The target is a winged helix-turn-helix transcriptional regulator from Verrucomicrobiae, possibly one domain of a larger protein. Its site combines a lysine-bearing helix with neighbouring strands and a loop, and the binder is a helical miniprotein of 86 residues.

Target sequence: MRSIKKSPIVVTSPPPKQKLSRPALEKVAGIFSAFADATRLSILQELRGGRLSVGELVANLGTSQANISKHLKLLHQAGLLTREREGLQVFYKVSEDSVYEMCQFACKRLNENAQASITEDYFI

Starting binder: SDEELRAFRRAIVERMKALVEEIIEKLQNEDYSKEELEELFDALDEAEDILVETGDIDDELMDRAFRYQNEQARKVLEAERRRARQ

This is the structural model for those sequences.
């Protein structure tokens, strides 16, 4: 008569630090990519005063609606903007003011360098 | 092919125009439910998203489609102002 031995149950402690998977890192990179365009930064700058329609963004930035709509979609897909339709008009606003923390990180570095040379004052 | 994608985009533009016309007709006749309008606006949002996602081939088509929508929106607002003045 043969005995059957059960595999031991392994109880693991939490790892001291977890690395992100490749797909998770790609999601994080996608958020940074949404900021990495001068037109998209201009859109965020325009939205500081509150929500704007697509037509207002087109007028303020002086480029085509097709171009603005492509950039708005990229920002919205990254979760940086919210989109609201009111009748036949579409409005955008930043999803929350903390979106600007990423912009201000870059601006702060540029201002620290400029303070040494006293050339510009960056703010987005 | 490029011609097939252009034909697809033209069909989406015609769908967008039809949706805009239906929305306007229902608003003018006051013959709609909230759910019915929401469904039409959701369909309009889908058509707009498709045009933006496929816009790399023909930005001019997309600009014309959105100008049409903006013109129709202006007509609705003018009609509403006219009614409010009576």
């Amino acid at each position: 008569m043969r005995s059957i031995k059960k595999s031991p149950i392994v109880v693991t402690s939490p790892p001291p630090k977890q690395k992100l998977s490749r797909p998770a890192l790609e999601k994080v990179a996608g958020i940074f990519s949404a900021f990495a365009d001068a037109t998209r930064l201009s859109i965020l700058q325009e939205l500081r005063g509150g929500r704007l329609s697509v037509g207002e963004l087109v007028a303020n930035l002086g480029t085509s609606q097709a171009n603005i709509s492509k950039h708005l979609k990229l920002l919205h897909q990254a979760g940086l903007l919210t989109r609201e339709r009111e009748g036949l008009q579409v409005f955008y606003k930043v999803s929350e003011d903390s979106v600007y923390e990423m912009c201000q990180f870059a601006c702060k570095r540029l201002n620290e360098n400029a303070q040494a040379s006293i050339t510009e004052d960056y703010f987005i | 092919s490029d011609e097939e994608l252009r034909a697809f985009r033209r069909a989406i533009v015609e769908r967008m125009k039809a949706l805009v016309e239906e929305i306007i007709e229902k608003l003018q006749n006051e013959d709609y439910s909230k759910e019915e309008l929401e469904e039409l606006f959701d369909a309009l949002d889908e058509a707009e998203d498709i045009l933006v996602e496929t816009g790399d081939i023909d930005d001019e088509l997309m600009d014309r489609a959105f100008r049409y929508q903006n013109e129709q929106a202006r007509k609705v607002l003018e009609a509403e102002r006219r009614r409010a003045r009576q």

All structures and outcomes here are computed, and none has been tested experimentally. Each trial changes the binder and is compared with the parent sequence, the best design up to that point.

## Trial 1: Asp63Glu

Asp63Glu, in helix 3, is predicted to strengthen binding. Aspartate hydrogen-bonds to the backbone of target Ala66; glutamate also bonds to the backbone of target Gln65 and rests against Ser64. The extra reach probably suits this spot at the start of the target helix, although binder Asp59 loses its salt bridge to target Lys70. The change enters the parent sequence.

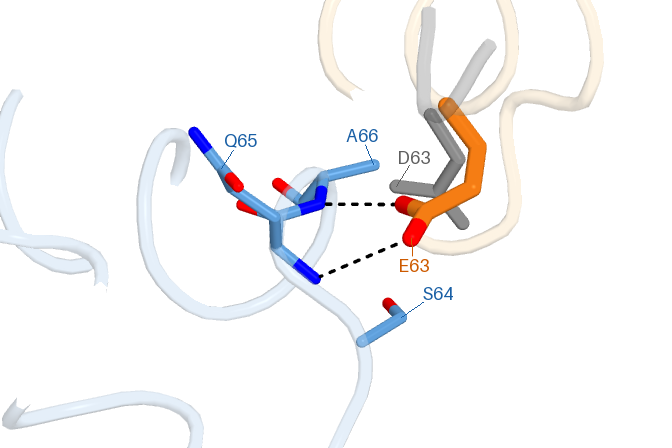
Asp63Glu beside target Ser64, Gln65 and Ala66, with the old side chain gray, the new one orange and target residues blue. These views use one predicted model apiece and draw its polar contacts as dashes; only those that persist from model to model count as bonds in the text.

## Trial 2: Asp45Ser, Val52Thr, Glu53Lys

Together, Asp45Ser, Val52Thr and Glu53Lys are predicted to weaken binding greatly, and no reliable complex emerges. In the parent's helix 2, Asp45 pairs with target Arg83 and Arg85, Val52 lies against the target helix, and Glu53 touches target Lys73. Removing acids and adding a lysine plausibly suits this basic surface poorly.

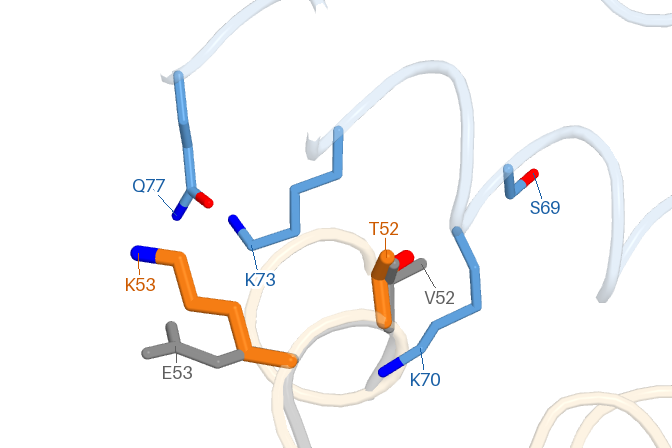
Val52Thr and Glu53Lys, overlaid on the parent's pose, near target Ser69, Lys70, Lys73 and Gln77.

## Trial 3: Glu53Ala

On its own, Glu53Ala weakens predicted binding. Alanine only grazes target Lys73, and binder Asp49 loses its salt bridge to that lysine. Glutamate's length or charge may help hold Lys73 in place.

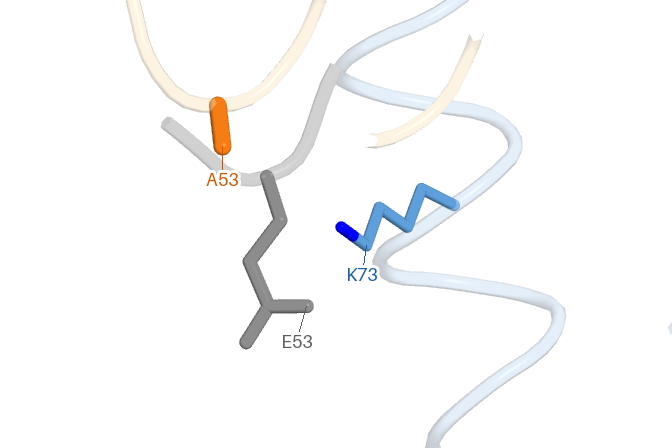
Glu53Ala beside target Lys73.

## Trial 4: Glu48Asn, Asp49Ala, Ile57Val

Combining Glu48Asn, Asp49Ala and Ile57Val is predicted to weaken binding sharply, leaving the binder's placement uncertain. Glu48 pairs with target Arg83 and Arg85 in the parent, Asp49 pairs with target Lys73, and the loop residue Ile57 touches target Asn67. Lost charge is a likely cause, though no change is isolated.

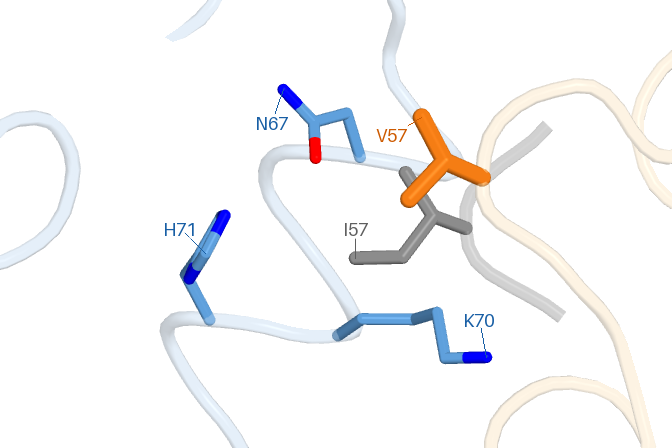
Ile57Val near target Asn67, Lys70 and His71.

## Trial 5: Arg9Lys

Arg9Lys, in helix 1, is predicted to weaken binding. Neither side chain makes lasting contact with the target. Binder Val52 and Gly55 lose backbone hydrogen bonds to target Lys70, but the contacts do not explain how this follows.

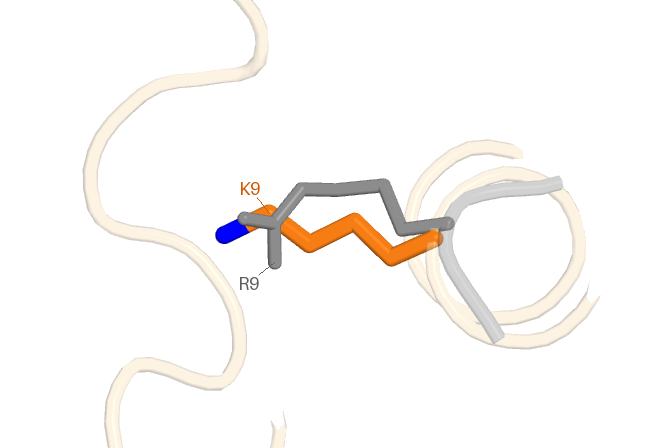
Arg9Lys, with the old binder overlaid on the new pose and no target residue close enough to draw.

## Trial 6: Leu44Phe, Glu53Ile, Phe66Trp

Predicted binding is much weaker with Leu44Phe, Glu53Ile and Phe66Trp, and the docking is unreliable. The original residues lie against target Arg85, Lys73, and Gln65 with Ser69, respectively. Larger rings may crowd the interface, and another acid is lost.

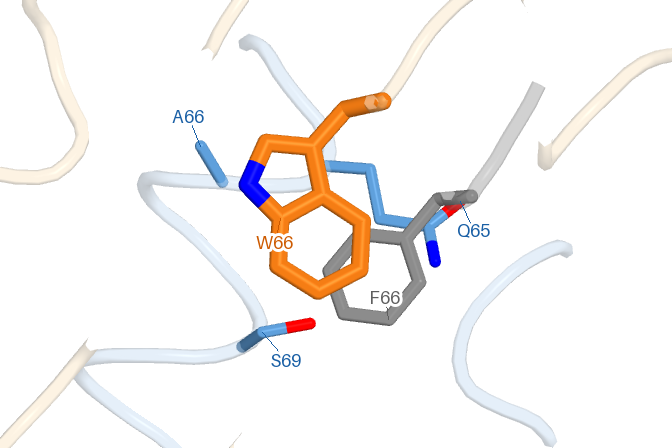
Phe66Trp near target Gln65, Ala66 and Ser69.

## Trial 7: Ile24Asp, Phe41Ala, Asp59Thr

Ile24Asp, Phe41Ala and Asp59Thr are predicted to weaken binding severely, with no dependable pose. In the parent, Phe41 covers target Arg85 and Gly87, while Ile24 and Asp59 merely brush target Leu88 and Ala66. Losing the ring and placing charge near a leucine could both hurt.

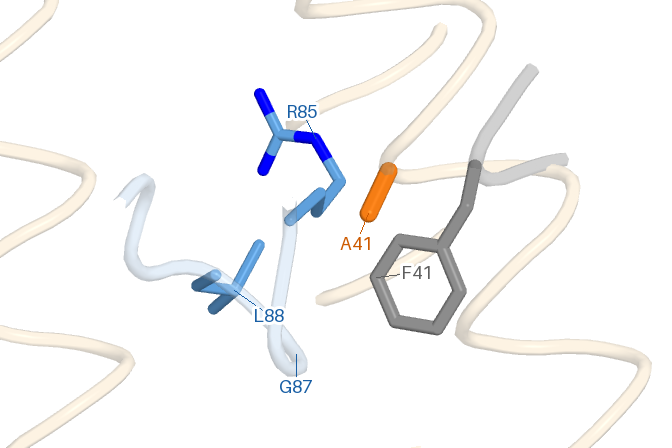
Phe41Ala, overlaid on the parent's pose, near target Arg85, Gly87 and Leu88.

## Trial 8: Val20Leu, Val52Gln, Met62Phe

A large predicted weakening follows Val20Leu, Val52Gln and Met62Phe, and the complex cannot be placed with confidence. Val20 meets target Leu88 in the parent, Val52 meets target Ser69, Lys70 and Lys73, and Met62 meets target Ala66. Each replacement is bigger, so crowding is possible.

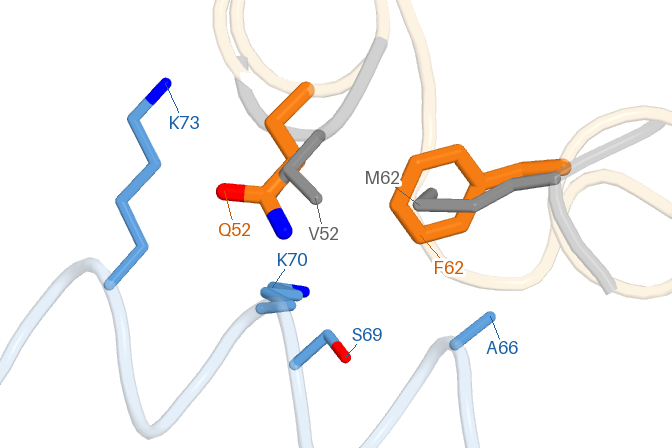
Val52Gln and Met62Phe near target Ala66, Ser69, Lys70 and Lys73.

## Trial 9: Lys34Arg

Lys34Arg leaves predicted binding essentially unchanged. This helix 2 position keeps its charge and has no persistent target contact either way. Lys34 stays.

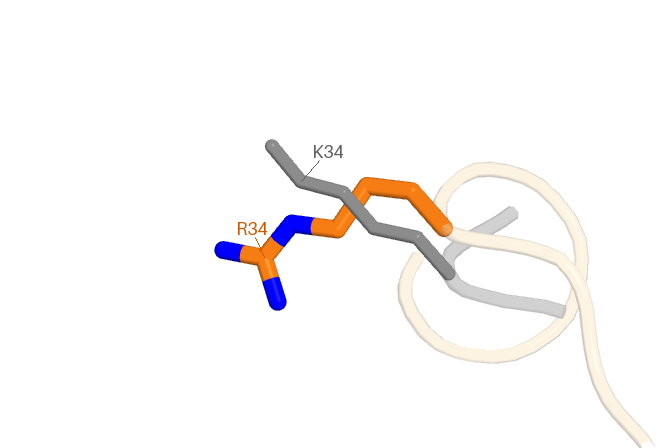
Lys34Arg, with no target residue close enough to draw.

## Trial 10: Met62Gln, Phe66Leu

The helix 3 pair Met62Gln and Phe66Leu is predicted to weaken binding greatly, and gives no trustworthy arrangement. The parent's methionine covers target Ala66, and its phenylalanine covers target Gln65 and Ser69. A polar amide and a smaller side chain may cover this patch less well.

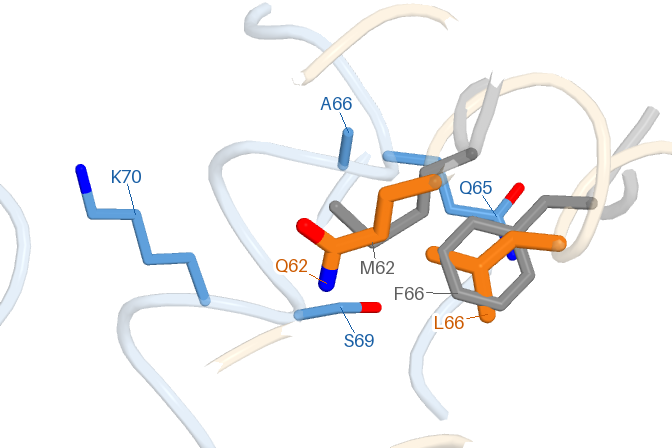
Met62Gln and Phe66Leu near target Gln65, Ala66, Ser69 and Lys70.

## Trial 11: Glu48Trp, Phe66Leu

With Glu48Trp and Phe66Leu, predicted binding weakens drastically and the pose is unresolved. Tryptophan cannot replace glutamate's salt bridges to target Arg83 and Arg85. Leu66 is shared with the previous trial, which makes it a suspect without isolating it.

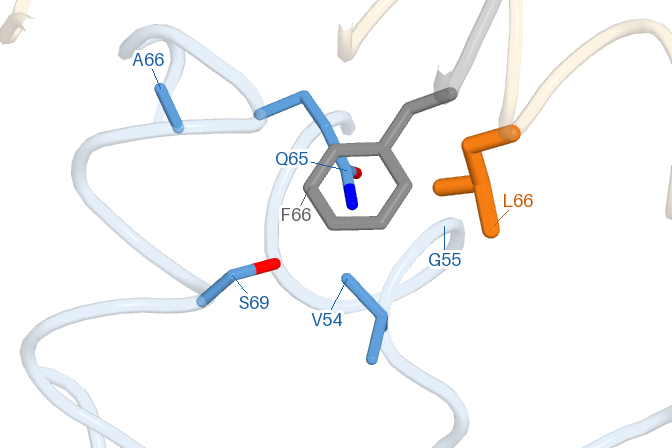
Phe66Leu near target Gln65, Ala66 and Ser69.

## Trial 12: Asp59Leu

Asp59Leu, in helix 3, is predicted to weaken binding. Both residues only skim target Ala66, but binder Val52 and Gly55 lose backbone bonds to target Lys70, and Ile57 leaves target Asn67. The acid may help position the adjoining loop.

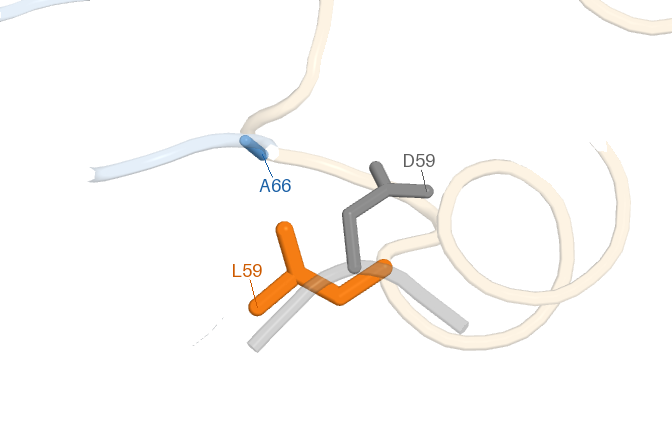
Asp59Leu beside target Ala66, with the old binder overlaid on the new pose.

## Trial 13: Phe8Leu, Glu53Pro

Phe8Leu and Glu53Pro together are predicted to strengthen binding greatly. Position 8, in helix 1, has no lasting target contact before or after. Position 53 trades contact with target Lys73 for a light touch on Gln77, and the binder shifts.

Binder Asp42 now pairs with target Arg85, and Asp45 gains a salt bridge and a backbone hydrogen bond with target Lys73. Binder Phe41 leaves target Arg85 and Gly87, and Val20 leaves target Leu88. Proline may reshape the end of helix 2, aligning its acids better. Both changes are carried forward.

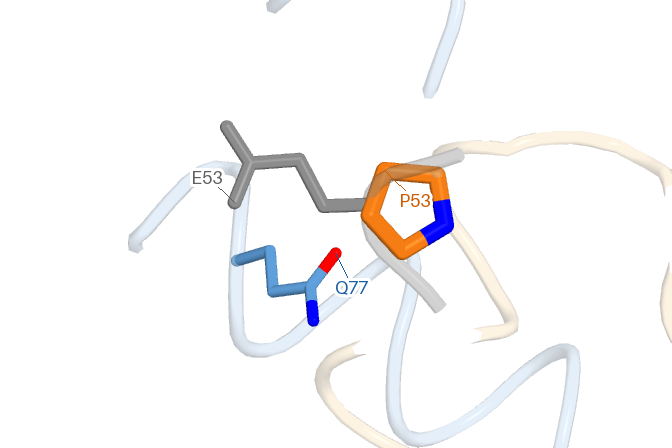
Glu53Pro near target Gln77, with the old binder overlaid on the new pose.

## Trial 14: Pro53Ala

Pro53Ala is predicted to weaken binding sharply. Alanine loses the touch on target Gln77, the binder moves again, and the newly gained bonds of binder Asp42 and Asp45 disappear. Since Leu8 remains, the parent's advantage appears to need proline, probably for its backbone shape more than its slight contact.

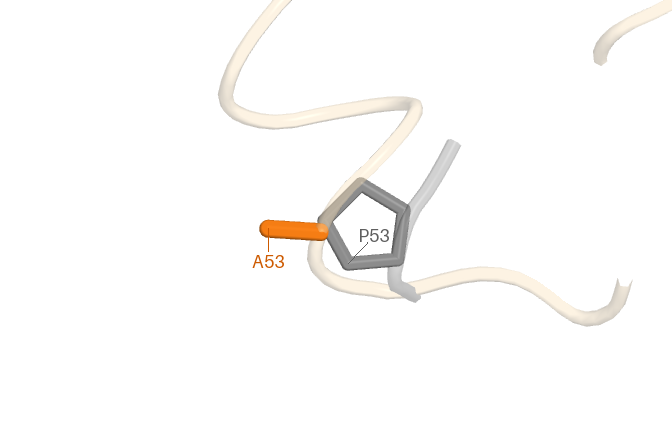
Pro53Ala, with the old binder overlaid on the new pose and no target residue close enough to draw.

## Trial 15: Asp31Thr, Ile57Val, Ala73Ile

Asp31Thr, Ile57Val and Ala73Ile strengthen predicted binding. Loop position 31 remains without steady target contact. Val57 settles against target Lys70, which isoleucine only grazed, while Ile73 in helix 3 extends alanine's contact with target Leu88 to Gln89. Binder Glu46 also gains a salt bridge to target Arg85. Closer packing may explain the gain, though no single change can be credited. All three join the parent sequence.

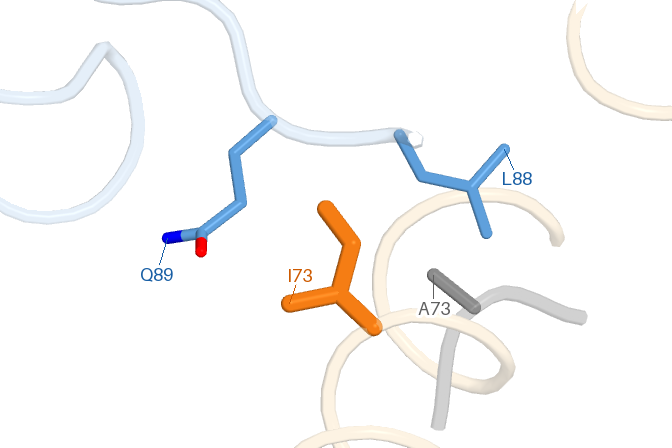
Ala73Ile beside target Leu88 and Gln89.

## Trial 16: Asp49Glu, Val52Met

Asp49Glu with Val52Met is predicted to weaken binding greatly. Glu49 hydrogen-bonds to target Gln77 but lacks aspartate's salt bridges to Lys73 and Arg83. Met52 keeps only target Lys73, whereas valine also touches Lys70 and Leu74. The longer side chains seem to fit poorly despite their similar chemistry.

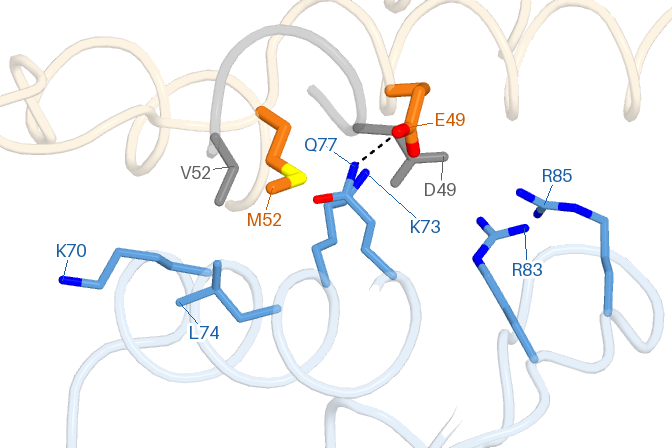
Asp49Glu and Val52Met near target Lys70, Lys73, Leu74, Gln77, Arg83 and Arg85.

## Trial 17: Asp49Leu, Phe66Tyr, Asn70Gln

Much weaker binding is predicted for Asp49Leu, Phe66Tyr and Asn70Gln. Tyr66 keeps the ring's contacts and adds a hydrogen bond to target Ser69, and Gln70 preserves the bond to target Gln65. Leu49 rests against target Lys73 and Gln77 but cannot form aspartate's salt bridges, the likeliest cost.

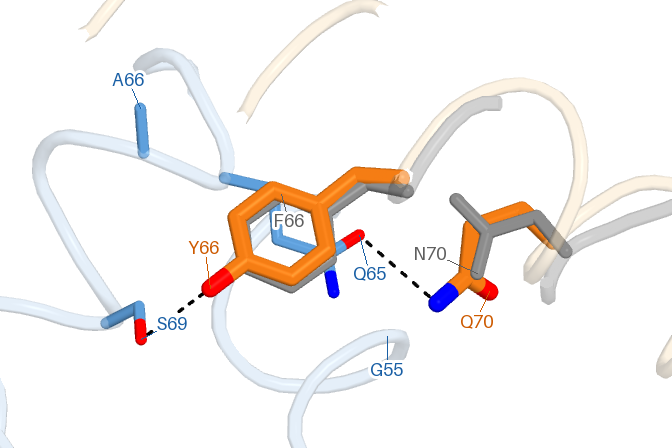
Phe66Tyr and Asn70Gln near target Gln65, Ala66 and Ser69.

## Trial 18: Glu38Arg, Val57Gly, Phe66Val

Glu38Arg, Val57Gly and Phe66Val are predicted to weaken binding substantially. Position 38, in helix 2, loses target Gly87 and Leu88, position 57 loses target Lys70, and position 66 gives up target Ala66 and Ser69, keeping only Gln65. The binder shifts and its Asp42 separates from target Arg85. Lost packing across the site probably contributes.

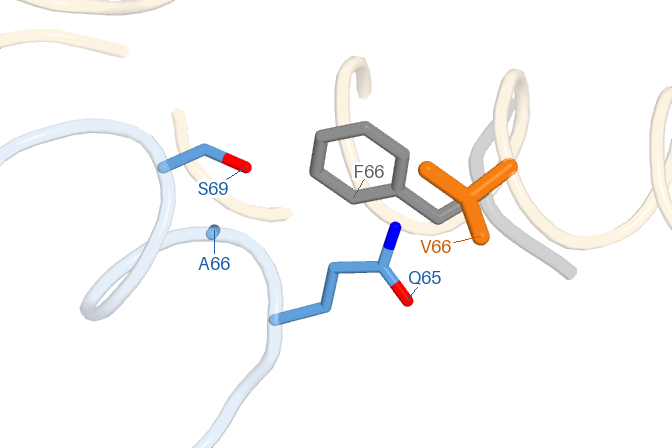
Phe66Val near target Gln65, Ala66 and Ser69.

## What this target wants

The best design comes from trial 15 and carries Phe8Leu, Asp31Thr, Glu53Pro, Ile57Val, Asp63Glu and Ala73Ile. It has a confidently modelled interface and is predicted to bind far more strongly than the start.

Final binder: SDEELRALRRAIVERMKALVEEIIEKLQNETYSKEELEELFDALDEAEDILVPTGDVDDELMERAFRYQNEQIRKVLEAERRRARQ

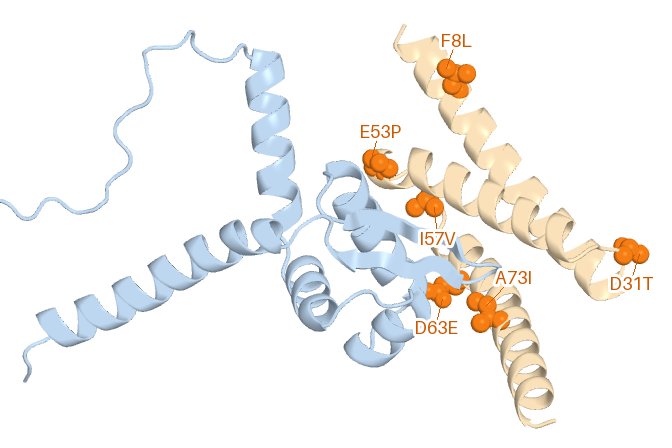
The final complex, with the target pale blue, the binder pale orange and side chains that differ from the start as orange spheres.

The predictions favor an acidic face on helix 2, with binder Asp42, Asp45, Glu46, Glu48 and Asp49 meeting target Lys73, Arg83 and Arg85. Single changes most clearly support proline at binder position 53, glutamate at 63 for bonding to the target backbone, and aspartate over leucine at 59, near target Lys70.

Around these, the favored design sets compact valines at binder positions 52 and 57 against the target helix, and the ring of Phe66 over target Gln65, Ala66 and Ser69. Binder Leu37, Glu38, Phe41 and Ile73 surround target Leu88, whose backbone bonds to binder Gln69, while binder Asn70 bonds to target Gln65.

The predictions argue against alanine at binder position 53, removing acids from the contacting face of helix 2, lengthening residues 49 and 52, and shrinking residue 66. All but the first rest on combined changes, so treat them as cautions.